Engineer: Which surface does the binder cover on this target, a putative PIN family toxin from a Solirubrobacterales bacterium? The binder is a nanobody.

Target: MTLRALCDTNVLVSAFIAGGPPSRVIESSIEGRVELVLADPVLGELERVLNLKLGFEPERVRNITALLINISVAQIGAPTQPVEAITGDLDDDVVLACGVNAGVHVIVSGDRRHMLPVREHSGIRIISPQALLAELLGEQ

Starting nanobody: EVKLVESGGGLVQPGGSLRLSCAASGSGSNLDLMGWYRQTPGKQRDLVADIDTDGSTRYGDSVKGRFTISRDNTKNTVYLQMNSLKPEDTAVYYCYGQGEFNLEYWGQGTQVTVSS

Modelled complex:
């Protein structure tokens, strides 16, 4: 069984501006070792961050988002129902809701302050990029 | 790029104390979260302690009450005061930082050995 994973915005940003575990998660998705699910709210925030905060040209932003969509196995829209207050942050709660609606196994986040402490929500584990990579290599 | 440089490791007797320091330098070195992890051979890195810019702290269960983390935001430096050291505290201690976009930074590690 191949894990279905939804990455939060910062994991996706980190994958394209730095090396390390976030970029290796994207590589694992390209290789088919993990199934990437994309959420529209995350893609929208990614576009804003890349363009407005990091100064990427619109063409480059479009190329990054097109790549992500092309390698993903599913794309999920914003929640249509009220979102549960779990993390104390509305944007993080929206990400959790997208994961539930898409039926993912894991949500991948590097947020040690708010997302990672949740540990699990509705059967979905909240784990770091490093923890996901360790699972893809298997338990020894 | 952010660089983390540890100091203060070494050999100490059981019951002794050490103080570790880690300074962040470079572009973006004003980190949101700073702290310490430790690793023994054959095991994963475990949280020892971390501290936010607002002073909020977390400690691993095995060090609570014995170790104290603090930070100087003006120097981008984190400190770990380790008291009542036990042989089980022997490990490589890694400075850890998390910045913008949850980008993670690790130091090279410093050996702490607690032995009679």
């Amino acid at each position: 069984m191949t894990l279905r994973a939804l990455c939060d915005t910062n994991v996706l940003v980190s994958a394209f501006i730095a090396g390390g575990p976030p970029s290796r998660v994207i590589e694992s998705s390209i290789e088919g070792r993990v199934e990437l699910v994309l959420a529209d709210p995350v893609l929208g925030e990614l576009e804003r961050v890349l363009n407005l905060k990091l100064g990427f040209e619109p063409e480059r932003v479009r190329n990054i988002t097109a790549l992500l969509i092309n390698i993903s196995v599913a794309q999920i829209g914003a929640p249509t129902q009220p979102v549960e207050a779990i993390t104390g942050d509305l944007d993080d709660d929206v990400v959790l809701a997208c994961g539930v609606n898409a039926g993912v196994h894991v949500i991948v986040s590097g947020d040690r302050r708010h997302m990672l402490p949740v540990r699990e929500h509705s059967g979905i584990r909240i784990i770091s990029p490093q923890a996901l990579l360790a699972e893809l290599l298997g338990e020894q | 790029e952010v660089k983390l440089v540890e100091s203060g490791g070494g050999l100490v007797q059981p019951g002794g104390s050490l103080r570790l320091s880690c300074a962040a330098s470079g572009s973006g070195s004003n980190l949101d979260l700073m702290g310490w992890y430790r690793q023994t051979p054959g095991k994963q890195r475990d949280l020892v302690a971390d501290i936010d810019t607002d002073g909020s702290t977390r400690y691993g269960d095995s060090v609570k009450g014995r170790f104290t983390i603090s930070r100087d935001n003006t120097k981008n430096t984190v400190y770990l005061q380790m008291n009542s050291l036990k042989p089980e505290d022997t490990a490589v201690y890694y400075c850890y930082g998390q910045g913008e976009f949850n980008l993670e930074y690790w130091g090279q590690g410093t050996q702490v050995t607690v032995s009679s």

Analyst: It covers a helical patch including target Asn10, Val13, Ser14, Ile17, Val49, Lys53 and Leu54, and a loop running from Gly110 through Asp111 and Arg112 to Arg113. Numbering is sequential along each chain, with no antibody scheme. Every structure and effect here is computed rather than measured. Each trial mutates the template, meaning the best nanobody so far.

Engineer: The first trial is S56D, at a CDR2 serine with no steady target contact. Is it worth synthesizing for tighter binding?

Analyst: Likely yes: predicted binding improves, and it becomes the template. Asp56 only grazes target Arg113, so the benefit may come from placing negative charge near that arginine.

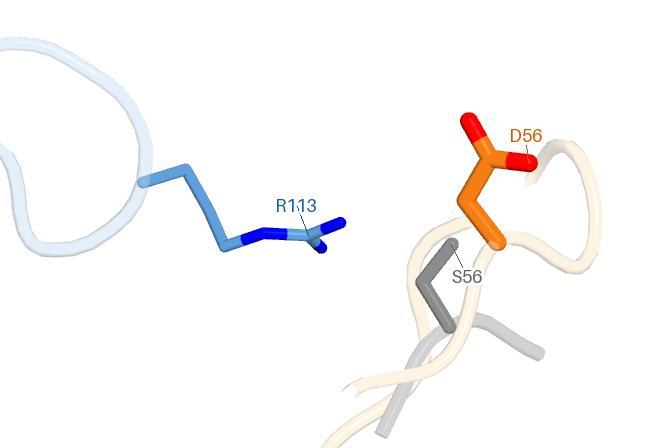
S56D beside target Arg113, with the old side chain gray, the new one orange and the target blue. These views use one predicted model apiece and draw its polar contacts as dashes; the description keeps to bonds found in a majority of the models.

Engineer: In CDR3, Phe101 packs against target Asn10, Val13, Ile17, Val49, Lys53 and Leu54, and its backbone hydrogen-bonds to Ser14. F101H: keep, cut or indifferent?

Analyst: Cut; predicted binding worsens sharply. Histidine keeps the backbone bond and hydrogen-bonds to Asn10, but packs against only Asn10 and Val13. Binder Asn102 also loses its bond to Asn10. A smaller, polar ring probably covers this largely hydrophobic patch poorly.

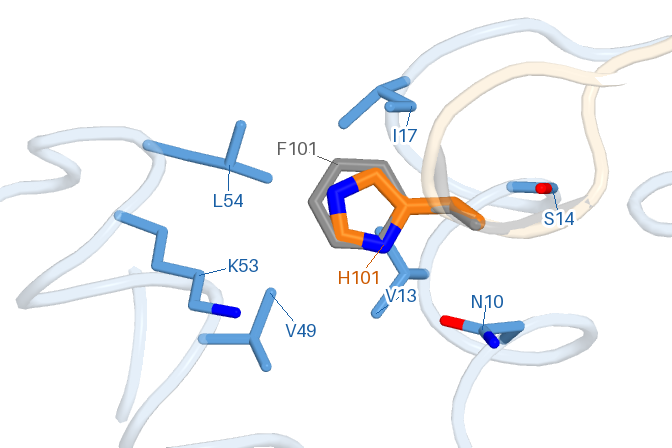
F101H with target Asn10, Val13, Ser14, Ile17, Val49, Lys53 and Leu54.

Engineer: Leu103, also in CDR3, rests against target Ser14. How would you categorise L103I?

Analyst: Affinity-neutral in the prediction, so the template stays. Isoleucine lies against target Ile17 and Ala18 instead, apparently trading one small contact area for another.

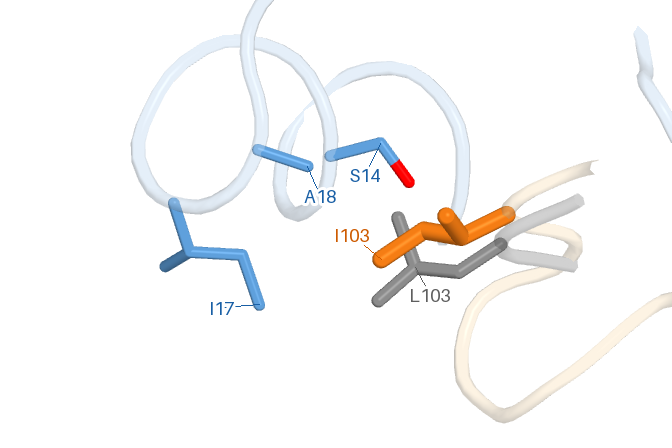
L103I with target Ser14, Ile17 and Ala18.

Engineer: Binder Tyr96, at the start of CDR3, hydrogen-bonds to and packs against target Arg112, while Phe101 sits on the helical patch. Does Y96F+F101I improve affinity?

Analyst: No, predicted affinity drops. Phe96 keeps the packing but has no hydroxyl for the bond, and Ile101 reaches only target Asn10 and Ile17. Binder Gln98 gains a bond to the Arg112 backbone, while Asn102 loses its bond to Asn10. I suspect the reduced coverage at 101, but the mutations aren't separated.

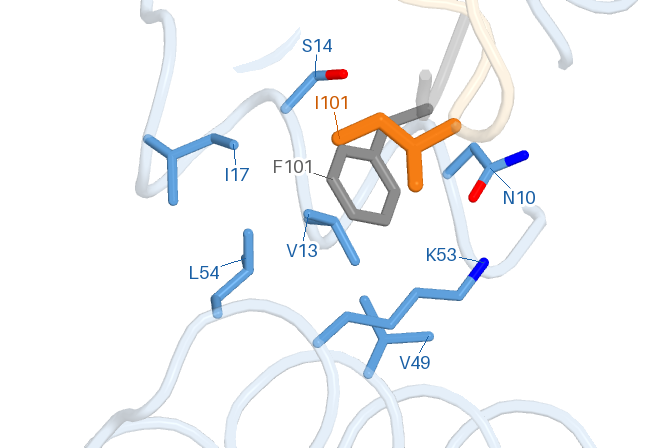
F101I with target Asn10, Val13, Ser14, Ile17, Val49, Lys53 and Leu54.

Engineer: Asp52 in CDR2 forms a salt bridge with target Arg113, and Glu100 in CDR3 with target Lys53. Can D52Q+E100W out-bind the template?

Analyst: No, it is predicted to fall short. Gln52 hydrogen-bonds to and packs against Arg113, but Trp100 finds no steady contact. Binder Phe101 loses touch with Lys53, and Asn102 with target Asn10. Giving up two charge pairs plausibly costs more than a new bridge from binder Asp56 to Arg113 returns.

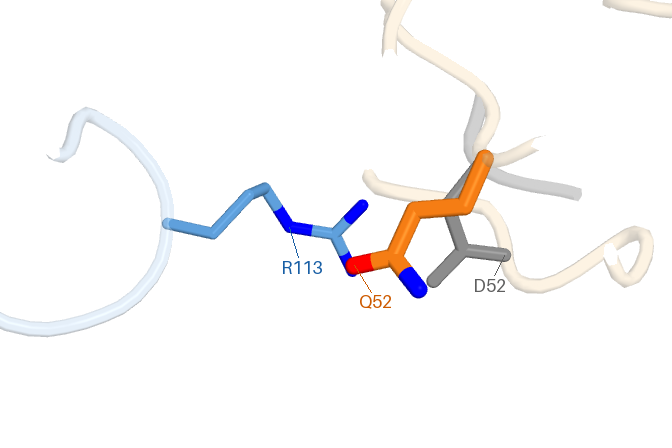
D52Q beside target Arg113.

Engineer: Arg58 in CDR2 bonds to the target's Arg112 backbone and packs against Arg113, despite their like charges. Asn102 bonds to target Asn10 and the Asp111 backbone, packing against both and Gly110. Is R58D+N102D worth making?

Analyst: Probably not; predicted binding looks unchanged, and the template stays. Asp58 has no steady contact, while binder Leu33 now meets Arg112. Asp102 keeps the asparagine's contacts but sits near the negative target Asp8 and Asp111. Removing one repulsion and adding another may cancel out.

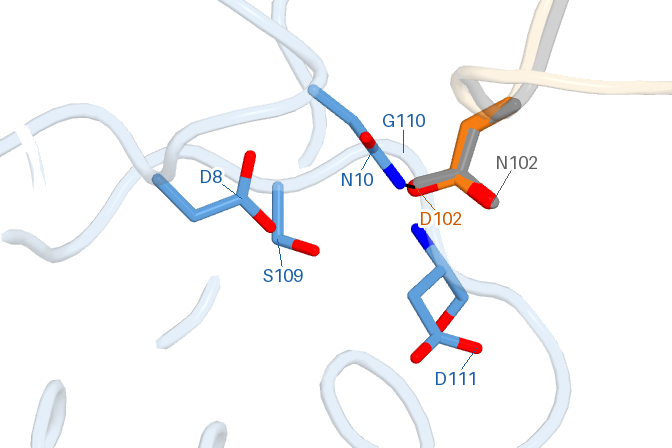
N102D with target Asp8, Asn10, Ser109, Gly110 and Asp111.

Engineer: Asp50 in CDR2 salt-bridges target Arg113, and Phe101 spans the helical patch. What's your call on D50N+F101L?

Analyst: Cut; predicted binding is far worse. Asn50 loses the bridge and just brushes target Arg112, while Leu101 packs against only Asn10 and Val13. Binder Arg58 and Asn102 each lose a hydrogen bond, and new contacts from Leu33, Arg58 and Gln98 apparently don't compensate. Either mutation could be responsible.

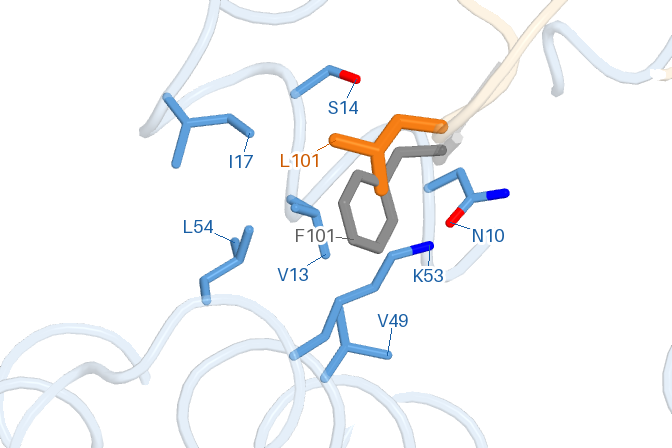
F101L with target Asn10, Val13, Ser14, Ile17, Val49, Lys53 and Leu54.

Engineer: Gly99 in CDR3 has no steady target contact, and Leu103 touches target Ser14. Which category fits G99A+L103I?

Analyst: Affinity-enhancing, as modelled, and both mutations join S56D in the template. Ile103 again meets target Ile17 and Ala18, and framework Tyr37 gains packing against target Arg112. L103I alone is neutral, which points to Ala99, by itself or together with Ile103. It makes no steady contact, but replacing flexible glycine may steady the loop.

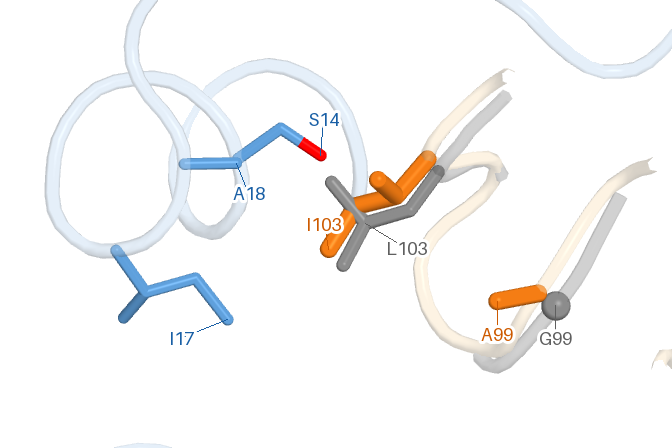
G99A+L103I with target Ser14, Ile17 and Ala18.

Engineer: Binder Arg58 lies against target Arg112 and Arg113, and Phe101 against the helices. Does R58Y+F101K raise affinity?

Analyst: No, predicted affinity falls steeply. The variant has no reliable pose, so I can't describe new contacts. A charged lysine seems ill suited to target Val13, Ile17, Val49 and Leu54, though Tyr58 may contribute.

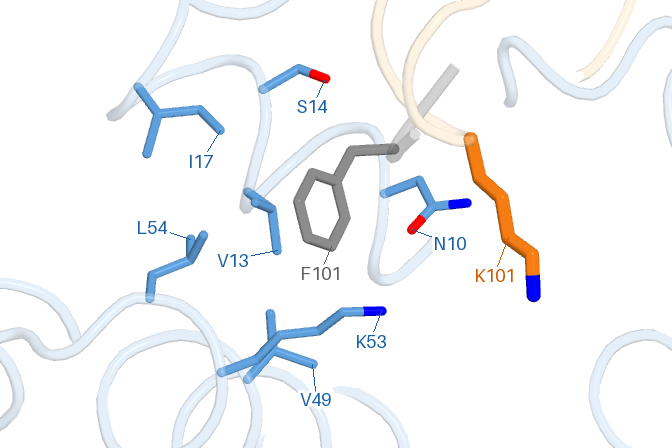
F101K laid onto the earlier design's pose, with target Asn10, Val13, Ser14, Ile17, Val49, Lys53 and Leu54.

Engineer: In this template, Asp56 hydrogen-bonds to target Arg113 through its own backbone. Can D56A beat the template?

Analyst: No, it falls far short in the prediction. Ala56 keeps that bond, and the only loss is binder Tyr37's packing against target Arg112. The contacts don't explain so large a drop, but aspartate outperforming both serine and alanine suggests its charge matters.

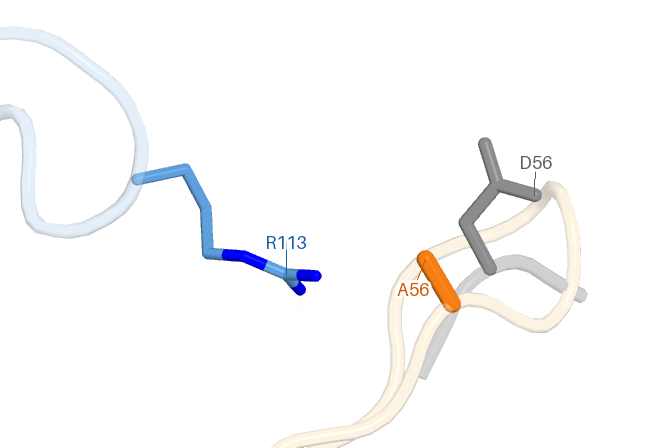
D56A beside target Arg113.

Engineer: R58D+F101I replaces the binder's arginine at the target loop and its phenylalanine on the helical patch. Is it worth synthesizing?

Analyst: No, it is expected to bind far worse, and no trustworthy pose emerges. R58D is tolerated alongside N102D, whereas both variants carrying F101I lose ground. That casts suspicion on Ile101 without isolating it.

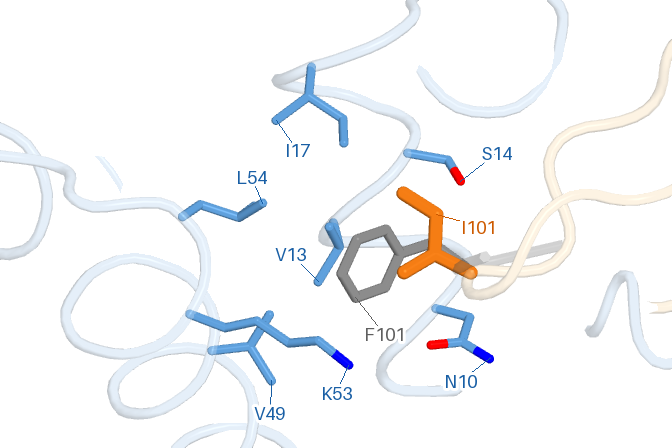
F101I laid onto the earlier design's pose, with target Asn10, Val13, Ser14, Ile17, Val49, Lys53 and Leu54.

Engineer: D50L changes only the binder's Asp50, which pairs with target Arg113. Keep, cut or indifferent?

Analyst: Cut; predicted binding worsens. Leucine cannot form the salt bridge and only skims target Arg112. Binder Arg58 also leaves Arg112 and Arg113 for target Pro117. As with Asn50, losing the charge seems to unsettle a neighbour too.

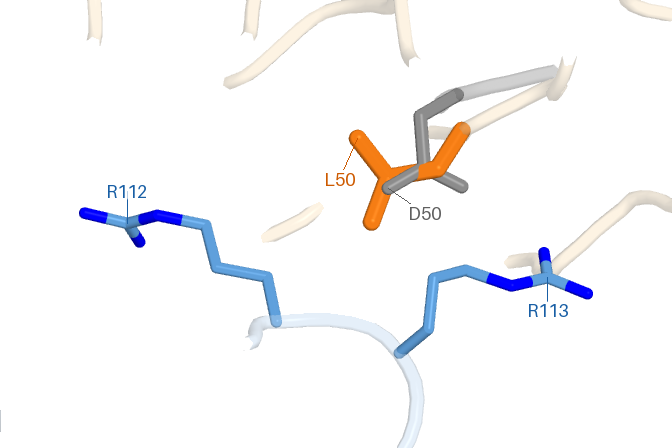
D50L with target Arg112 and Arg113.

Engineer: How would you classify F101L alone, at the binder ring that touches six target side chains?

Analyst: Strongly affinity-reducing, by prediction. Leucine keeps the backbone bond to target Ser14 but packs against just Asn10 and Val13. Binder Asn102 loses its bond to Asn10, and Ile103 its contact with Ile17. Hydrophobicity alone appears insufficient without the ring's breadth.

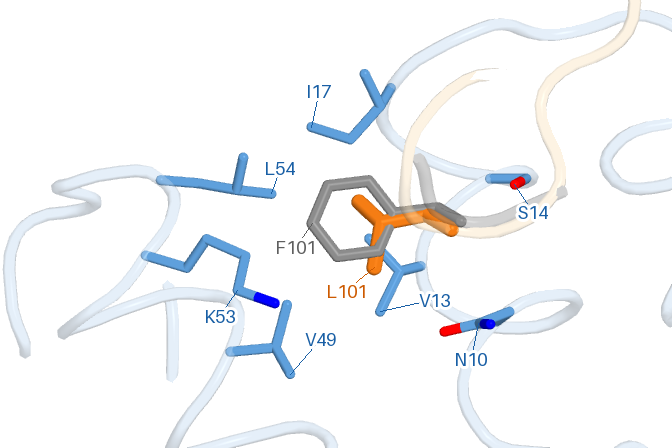
F101L with target Asn10, Val13, Ser14, Ile17, Val49, Lys53 and Leu54.

Engineer: D52E lengthens a binder acid that salt-bridges target Arg113. Does affinity improve?

Analyst: No, predicted affinity is steady, so Asp52 stays. Glutamate keeps the bridge and adds packing, and binder Asp56 also bridges to Arg113. Either length seems acceptable with the charge preserved.

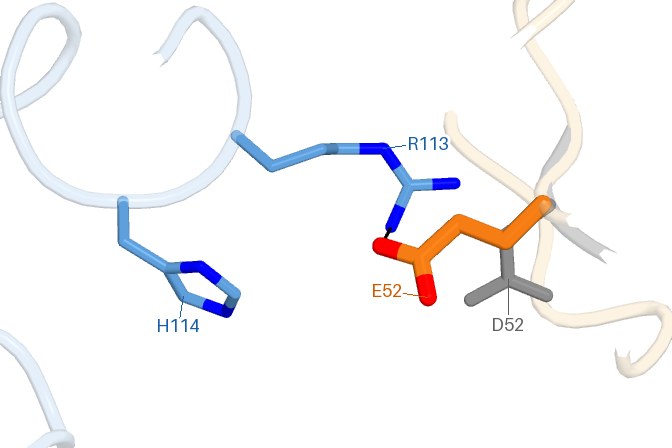
D52E with target Arg113 and His114.

Engineer: F101V puts valine where the binder's ring stretches from target Asn10 to Leu54. Can it out-bind the template?

Analyst: No, it is predicted to trail far behind, with no dependable pose to inspect. Valine is probably too short to span the patch.

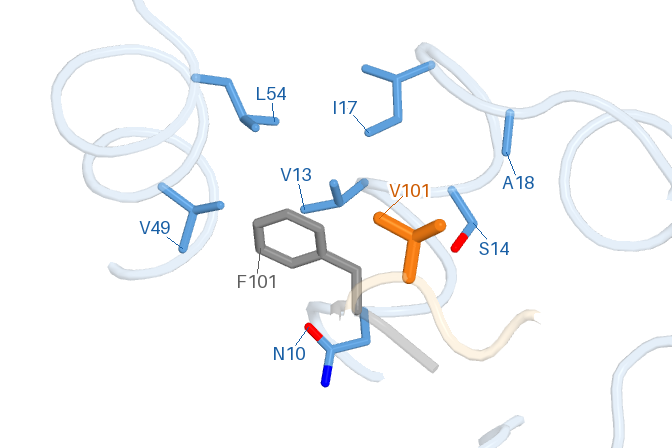
F101V with target Asn10, Val13, Ser14, Ile17, Ala18, Val49 and Leu54.

Engineer: Binder Tyr96 hydrogen-bonds to and packs against target Arg112. Is Y96M worth making?

Analyst: Likely yes; predicted binding improves, and it becomes the template. Met96 has only slight contact with Arg112, but binder Gln98 now packs against that arginine and Asp56 bridges to Arg113. Binder Asn102 loses its packing against target Asn10. A flexible side chain may let neighbours settle better, though the contacts don't establish why.

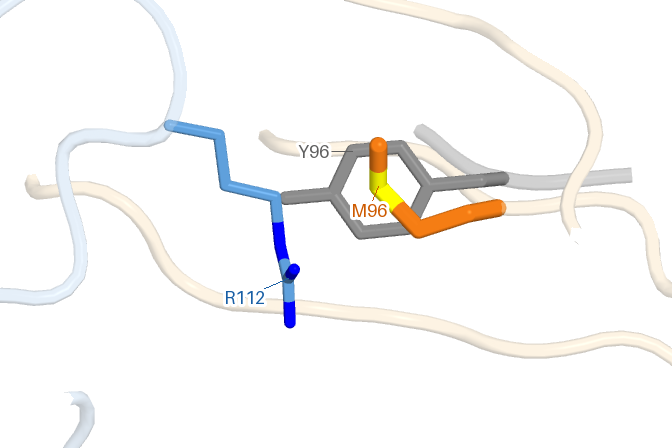
Y96M beside target Arg112.

Engineer: Which design comes out best overall?

Analyst: The one carrying S56D+Y96M+G99A+L103I. It is predicted to bind far better than the start, with a confidently modelled interface.

Final nanobody: EVKLVESGGGLVQPGGSLRLSCAASGSGSNLDLMGWYRQTPGKQRDLVADIDTDGDTRYGDSVKGRFTISRDNTKNTVYLQMNSLKPEDTAVYYCMGQAEFNIEYWGQGTQVTVSS

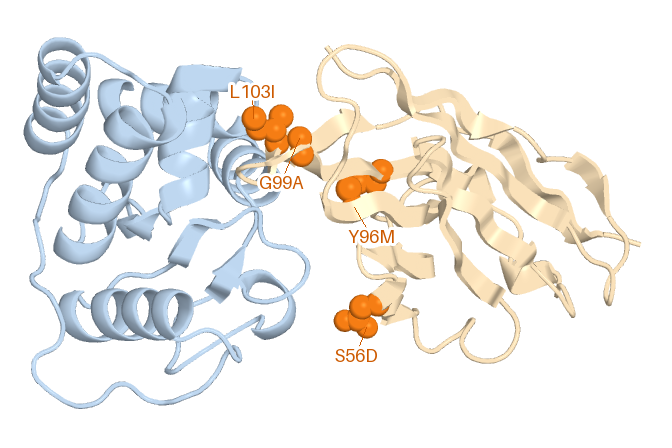
The whole final complex, with the target pale blue, the binder pale orange and side chains that differ from the start as orange spheres.

Engineer: So what does this target want from a binder?

Analyst: On the helical patch, the predictions favor phenylalanine at binder position 101, covering target Val13, Ile17, Val49 and Leu54. Histidine, leucine and valine each do far worse alone, and variants containing isoleucine or lysine there also lose.

Around target Arg113, they favor negative charge: aspartate at binder positions 50 and 56, and either acid at 52. Target Arg112 meets binder Tyr37, Gln98 and Glu104, the last through a salt bridge, though none of those three is varied. Binder Glu100 pairs with target Lys53 and Asn102 bonds to Asn10, but neither is changed alone.

Within CDR3, the predictions prefer methionine to tyrosine at 96, and alanine at 99 together with isoleucine at 103. Above all, they argue against shrinking the side chain at 101 or stripping charge from the acids facing Arg113.